# Substitutions in a minibinder against a putative pyridoxamine 5'-phosphate oxidase domain

The surface covered by the binder was mostly β-strand, bordered by loops and helical side chains. It belonged to a pyridoxamine 5'-phosphate oxidase putative domain-containing protein from Pseudomonadota. Every structure and binding outcome here was predicted by a model, and none was measured in the laboratory.

Target sequence: MLNAAHAAFIGRYTSMSVAARDARNHPVVGRALGCRVSESRSRLTVFLSASRAAPVLACLKENGAIALAVTRPTTNETLQLKGAVVEILPLAAADAAEMAAYRESFVAELTSLGYGREFSKGVLAGNEDSVAVVVELVSVFDQTPGPRAGTRMEGRT

Starting minibinder, 87 residues: MESKLESFLKFLLRLLKGYKKKKKSDPFLQFIFKHVAAALAIFDDEEDDEEKRKMKEMARKFYEAMSKGGDDEAIEKFRKEIKEELK

In silico complex, binder last:
């Protein structure tokens, strides 16, 4: 379950990598185009391009296991989230605005690091064919810069 | 049947084969690191065990090899280490 600081962290100025796995444990990865935290902070709705994240979505429909690594590029602060997919839905009316706000924050974050604006916008391509993946969160880990052991566990180890 | 460690190591090999000469500050490299972090997390289900510890060790070595400026020799040495683990 997310605390208030985690919920405030993940929605803006972050890079969101998403992983799933098939029945043979082959991992697939993609990029989220934004997210929305539920009021209870127990669920995360993640926006994925149906075309660009097709391998991820195929795995999620098969078994529902999902993980995210959410990093602020300017600080390398990183959270890992694990959960199970509850459902995959068409975008709700408000989701386009949420994705746009996330995209704007992501572009600002990368341009502050010196990357070109068009390159930064291209990283988040696929907004036009996105779906909403509703995730029931199981665990949250703080994994700040690079891989490291002993990251604090929230709700699970 | 393929273990989680074998699947993770093959995933790392796939990333290395798709990667060409890149510097550690390259945004493509940063995105690869985030993808590895997410892939590691998908297998981090339960109590700490030896397989999970090995996957974390290999992810750390991946970071080290890629972060040292994309030295082809360091990357090749790490790629050979992955292949040895897969034997």
């Amino acid at each position: 379950m997310l605390n208030a600081a985690h919920a405030a962290f993940i929605g803006r100025y972050t890079s969101m990598s998403v992983a799933a796995r098939d029945a043979r444990n082959h991992p697939v990865v993609g990029r989220a185009l934004g997210c929305r935290v539920s009021e209870s902070r127990s669920r995360l709705t993640v926006f994925l391009s149906a075309s660009r994240a097709a391998p991820v979505l195929a795995c999620l429909k098969e078994n529902g296991a999902i993980a995210l690594a959410v990093t602020r590029p300017t600080t390398n602060e990183t959270l890992q989230l694990k959960g199970a997919v509850v459902e995959i839905l068409p975008l709700a009316a408000a989701d386009a605005a949420e994705m746009a706000a996330y995209r704007e924050s992501f572009v600002a974050e990368l341009t502050s690091l010196g990357y070109g604006r068009e390159f930064s916008k291209g990283v988040l391509a696929g907004n036009e064919d996105s779906v909403a993946v509703v995730v029931e969160l199981v665990s949250v880990f703080d994994q700040t810069p690079g891989p490291r052991a002993g990251t604090r566990m929230e709700g699970r180890t | 049947m393929e273990s989680k460690l074998e699947s993770f190591l093959k995933f790392l090999l796939r990333l290395l084969k798709g990667y060409k000469k890149k510097k550690k500050s390259d945004p493509f490299l940063q995105f690869i690191f985030k993808h590895v972090a997410a892939a590691l997390a998908i297998f981090d289900d339960e109590e700490d065990d030896e397989e999970k510890r090995k996957m974390k060790e290999m992810a750390r070595k991946f970071y080290e090899a890629m972060s040292k400026g994309g030295d082809d020799e360091a990357i090749e040495k790490f790629r050979k280490e992955i292949k040895e683990e897969l034997k």

The binder's second helix supplied most of the starting interface, running from Phe31 near the target's Phe119 to Ile42 and Phe43 near the target's Arg21. Its first helix lay along the target's Asn25 to Val29. Each step was made from, and compared with, the best design so far, called the reference.

Step 1. K34V, A38Y and Y63T were made together. In helix 2, Lys34 had rested against the target's Thr71 and Ala38 against its Ser17, while Tyr63 in helix 3 had no consistent partner on the target. The variant was less likely to bind, by the model, and was dropped. It could not be placed reliably on the target. A tyrosine may have been too large for the space between position 38 and the strand, but the other substitutions could also have contributed.

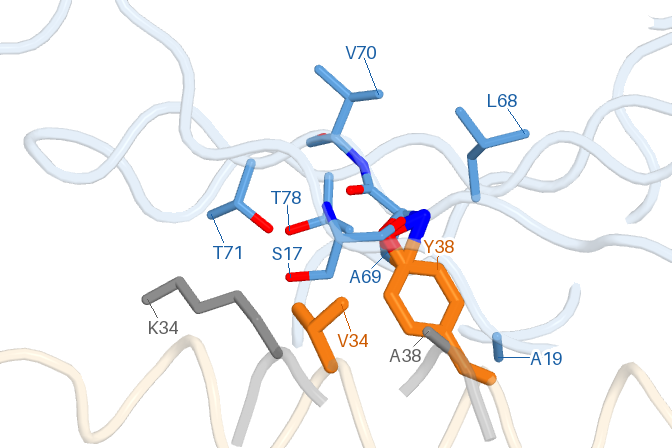
A38Y and K34V near the target's Ser17, Ala69 and Thr71, with old side chains in gray, new ones in orange and target residues in blue. Here and below, any dashes link polar atoms that lie close in one sampled model; a bond that most other predictions lack is treated as absent in the text.

Step 2. A38L was combined with A59P and Y63W. Of the old residues, only Ala38 had steadily touched the target, at Ser17. Binding became far less likely in the model, and the starting design remained the reference. Again no dependable bound arrangement emerged. Crowding at position 38 would fit both steps, although proline, which lacks a backbone amide hydrogen, may also have disrupted helix 3.

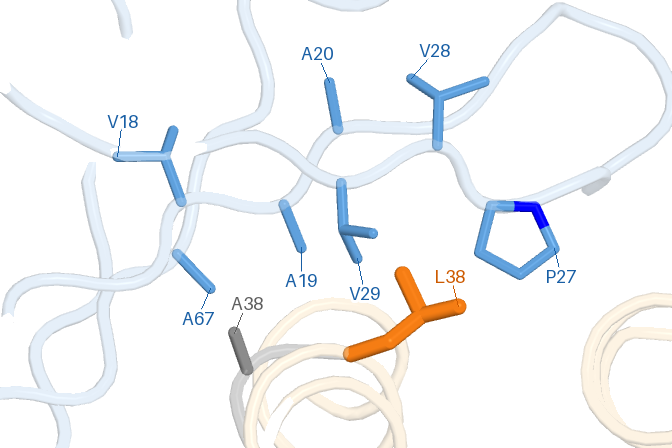
A38L, with the variant laid onto the earlier design's pose, among the target's Ala19, Pro27, Val29 and Ala67.

Step 3. D26K reversed the charge of a binder loop residue that had grazed the target's Tyr115. Predicted binding was about the same, so the reference stood. Lys26 found no lasting contact with the target, suggesting that charge mattered little at this edge.

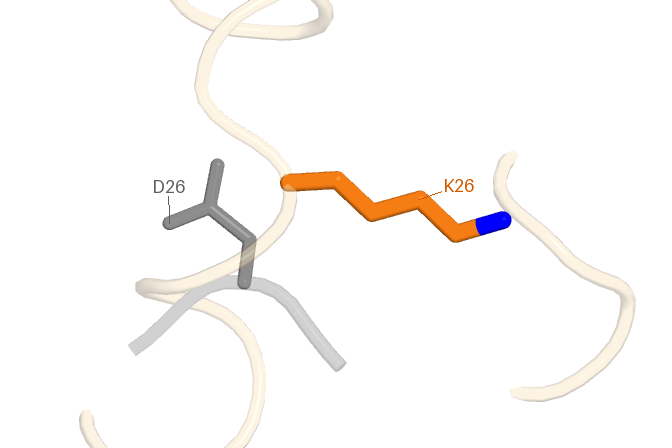
D26K, with no target residue close enough to be drawn.

Step 4. F31R replaced a helix 2 ring that had lain against the target's Arg31, Phe106, Phe119 and Val123. The model found binding about as likely as before, and Phe31 stayed. The binder's new arginine sat close to the like charge of the target's Arg31, while the binder's Arg14 gained a hydrogen bond to the backbone of the target's Pro27. That bond may have offset the lost packing, or the ring may have contributed less than its contacts implied.

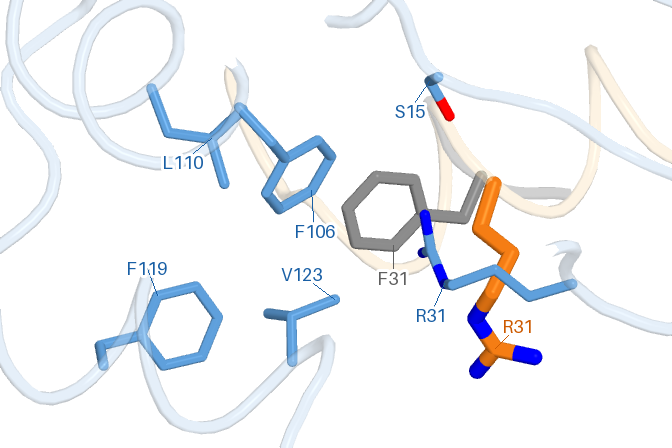
F31R beside the target's Arg31, Phe106, Phe119 and Val123.

Step 5. D26F put an aromatic ring where the binder's Asp26 had brushed the target's Tyr115. Predicted binding hardly moved, and the substitution was not kept. Phe26 also only skimmed Tyr115, probably burying too little surface to matter.

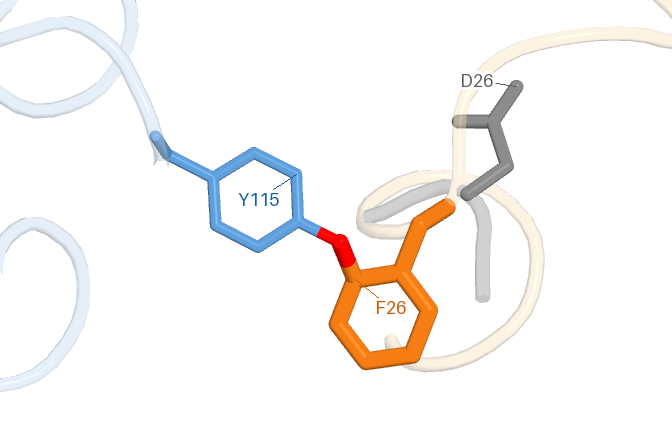
D26F near the target's Tyr115.

Step 6. I42L altered a helix 2 residue seated on the target's Ala19, Ala20, Arg21, Ala65, Ile66 and Ala67. The variant was predicted to bind more tightly and became the reference. Leu42 touched the same residues. Elsewhere, the binder's Arg14 hydrogen-bonded to the backbone of the target's Pro27, and its Ala38 and Asp44 reached the target's Leu68 and Phe141, respectively. The binder's Pro27 lost the target's Phe119, and its Phe43 lost the target's Arg21. Leucine branches farther from the backbone than isoleucine and suits helices better, which may have let helix 2 settle onto this alanine-rich patch.

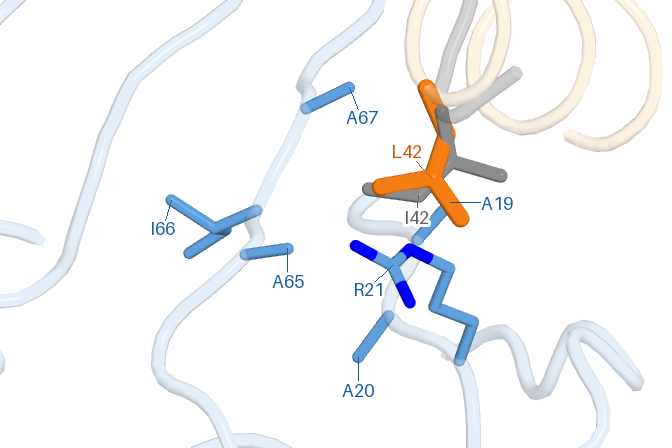
I42L against the target's Ala19 to Arg21 and Ala65 to Ala67.

Step 7. A39V enlarged a helix 2 residue that had only just reached the target's Ala19 and Pro27. Tighter binding was predicted, and Val39 joined Leu42 in the reference. The valine pressed against the target's Pro27, plausibly filling a small hydrophobic gap. The contacts lost in step 6 returned, while the binder's Ser7 gave up a hydrogen bond to the backbone of the target's Arg24.

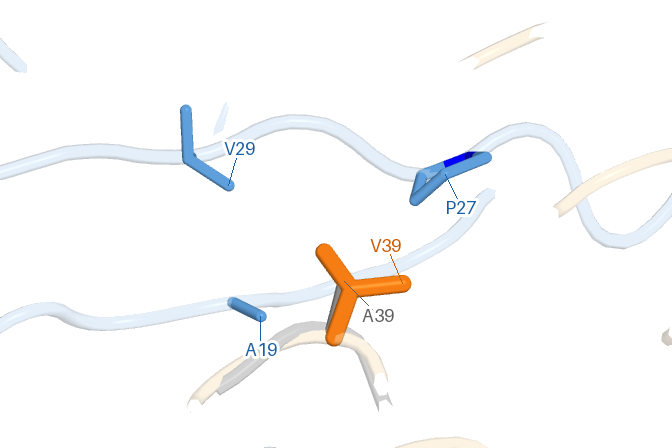
A39V beside the target's Ala19, Pro27 and Val29.

Step 8. K34L, A37Q and S67M came together. Lys34 had touched the target's Thr71 and made a backbone hydrogen bond to its Ser17. Ala37 had made a backbone hydrogen bond to the target's Gln80, and Ser67 in helix 3 had grazed the target's Met153. This variant was predicted to bind more tightly, and all three substitutions were carried forward. Leu34 spread across the target's Ser15, Met16, Ser17, Ala69 and Thr71. Gln37 kept the backbone bond to Gln80 and added one through its side chain, while Met67 had no regular target contact. Broader packing and the added hydrogen bond were both plausible causes, but neither was tested alone.

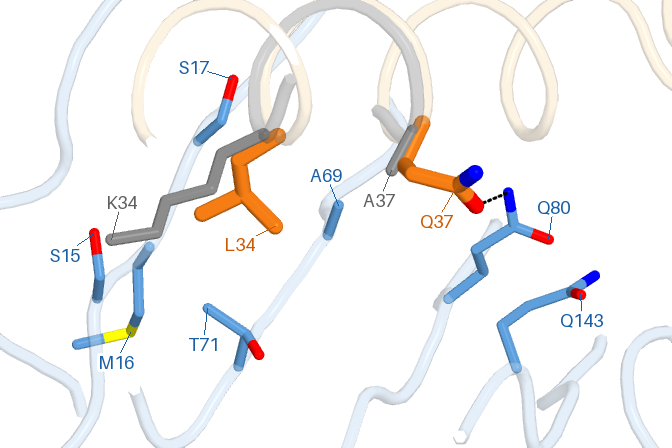
K34L and A37Q with the target's Ser15 to Ser17, Ala69, Thr71 and Gln80.

Step 9. M1H, H35E and D44S were introduced at once. The binder's Met1 had no stable target contact. His35 in helix 2 had hydrogen-bonded to the target's Ser17 and lain on its Val29 and Gly30, while Asp44 in a binder loop had touched the target's Phe141 and made a backbone hydrogen bond to its Lys82. By the model, binding was about equally likely, and the reference was retained. His1 met the target's Arg24, Glu35 kept only Val29, and Ser44 kept only the bond to Lys82. Either gains and losses balanced, or each was small.

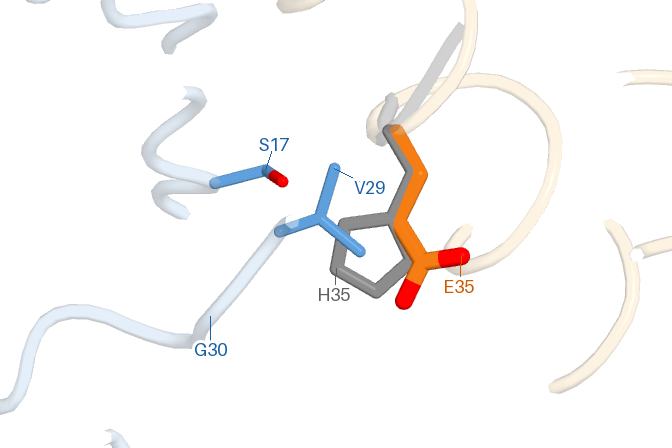
H35E near the target's Ser17, Val29 and Gly30.

Step 10. E2Q, F11L and Q37F were combined. Glu2 had lightly touched the target's Arg24 and His26, Phe11 in helix 1 had covered the target's Pro27 and Val29, and Gln37 had hydrogen-bonded to the target's Gln80. The variant was predicted to bind more weakly and was set aside. Leu11 reached Pro27 but not Val29, and Phe37 leaned on Gln80 with only the backbone bond intact. Gln2 gained a hydrogen bond to His26, and the binder's Ala38 met the target's Leu68. The losses at positions 11 and 37 may have outweighed these gains, though their effects could not be separated.

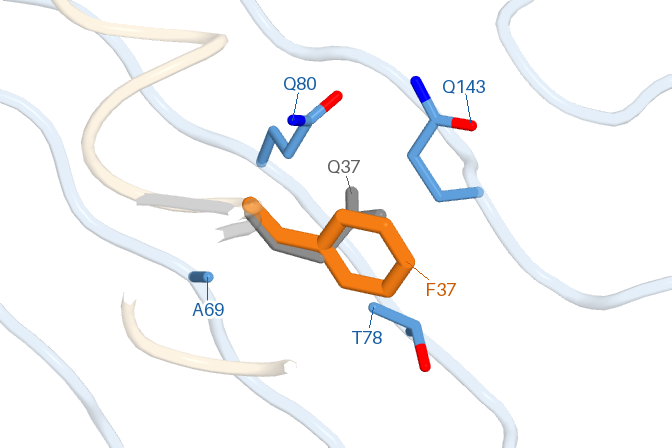
Q37F among the target's Ala69, Thr78, Gln80 and Gln143.

Step 11. D26K was tried on the current reference, in which Asp26 had no steady partner on the target. Predicted binding stayed level, and Asp26 remained. Lys26 brushed the target's Tyr115, while the binder's Met1 touched the target's Arg24 and its Glu2 hydrogen-bonded to the target's His26. As in steps 3 and 5, position 26 seemed too peripheral to matter.

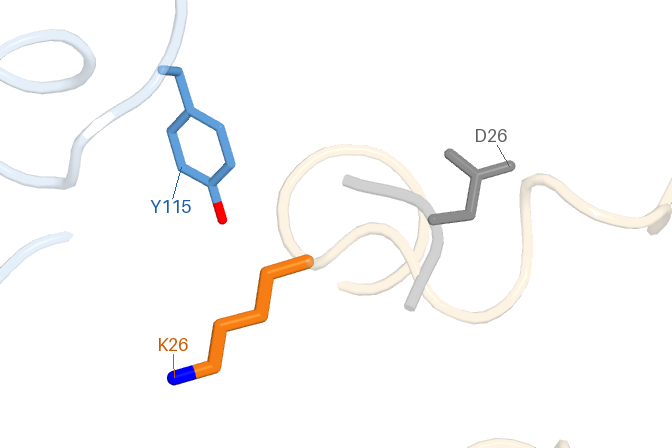
D26K near the target's Tyr115, with the old binder laid onto the new pose.

Step 12. K4Y changed a helix 1 residue in glancing contact with the target's Asn25. The model predicted no appreciable difference, leaving the reference in place. Tyr4 lay against Asn25, and the binder's Glu2 hydrogen-bonded to the target's Asn25 and His26, but the binder's Phe43 lost Asn25. Contacts around this residue may simply have been exchanged.

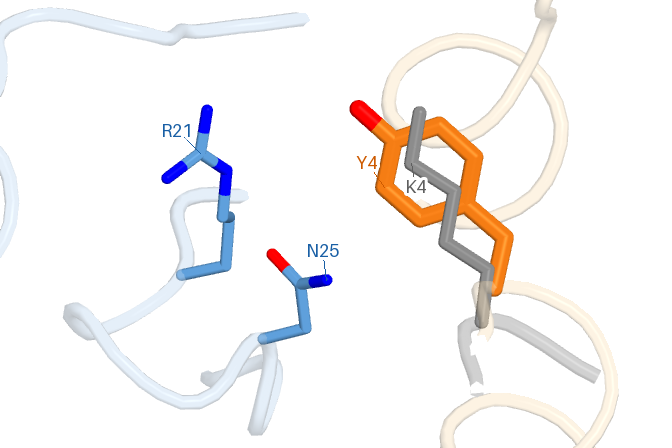
K4Y beside the target's Arg21 and Asn25.

Step 13. M1H was made alone, at a binder terminus with no persistent hold on the target. The variant was about as likely to bind, by the model, and was not adopted. His1 formed no steady contact either, so its meeting with the target's Arg24 in step 9 was probably incidental.

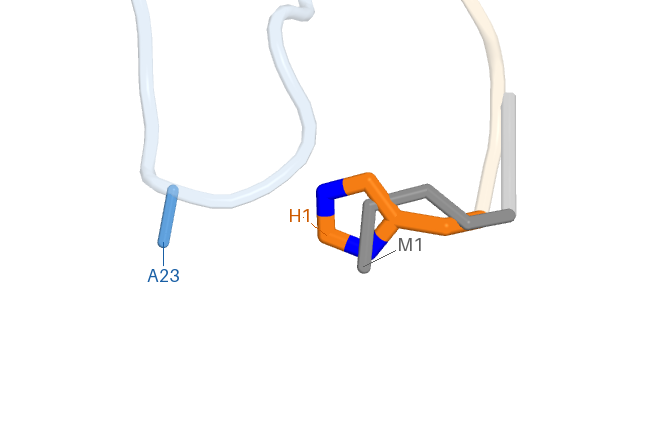
M1H near the target's Ala23.

Step 14. H35E, also made alone, removed the histidine that had bonded to the target's Ser17 and rested on its Val29 and Gly30. Predicted binding was essentially unchanged, and His35 stayed. Glu35 touched only Val29. Together with step 9, this suggested that the hydrogen bond to Ser17 was dispensable, despite its central location.

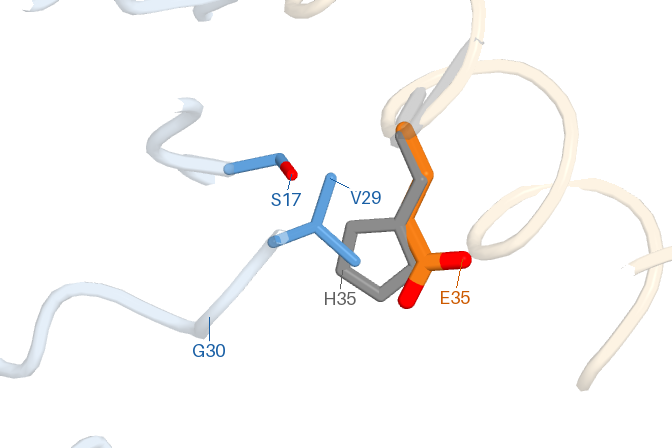
H35E with the target's Ser17, Val29 and Gly30.

Step 15. F43L shrank a residue at the end of helix 2 that had contacted the target's Arg21, Asn25 and Pro27. The variant was predicted to bind about as tightly, and the reference held. Leu43 kept only Asn25, while the binder's Glu2 hydrogen-bonded to the target's His26 and its Ala38 touched the target's Leu68. These gains may have compensated, or a smaller hydrophobic side chain may have sufficed.

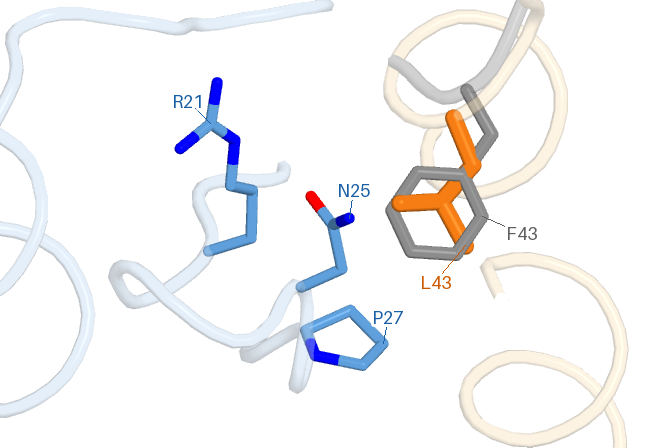
F43L beside the target's Arg21, Asn25 and Pro27.

The best design overall came from step 8 and carried K34L, A37Q, A39V, I42L and S67M. By the model, it was far more likely to bind than the start, and its interface was predicted with confidence.

Final sequence: MESKLESFLKFLLRLLKGYKKKKKSDPFLQFIFLHVQAVLALFDDEEDDEEKRKMKEMARKFYEAMMKGGDDEAIEKFRKEIKEELK

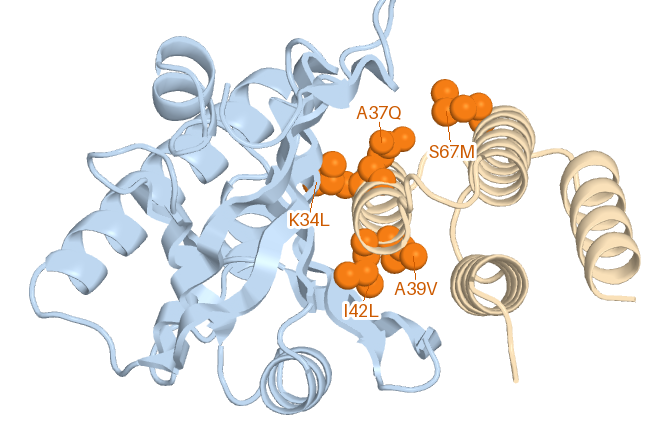
The whole final complex, with the target in pale blue, the binder in pale orange and side chains that differ from the start as orange spheres.

For this target, the predictions favored a helix fitted closely to the strands through medium-sized aliphatic side chains. The clearest evidence, from single substitutions, supported leucine at binder position 42 over the target's alanine-rich patch and valine at 39 against the target's Pro27. Leucine at 34 across the target's Ser15 to Ser17, glutamine at 37 bonding to the target's Gln80, and phenylalanine at 11 over the target's Pro27 and Val29 were supported only by combined substitutions.

Binder positions 1, 4 and 26 offered no predicted gain with the residues tried, and positions 31, 35 and 43 tolerated replacements that shed contacts. The predictions disfavored combinations that put a bulky residue at 38 while altering helix 3, or that shortened Phe11 while removing the side-chain hydrogen bond of Gln37. The cautious reading was to keep position 38 small, preserve Phe11 and Gln37, and avoid proline within helix 3.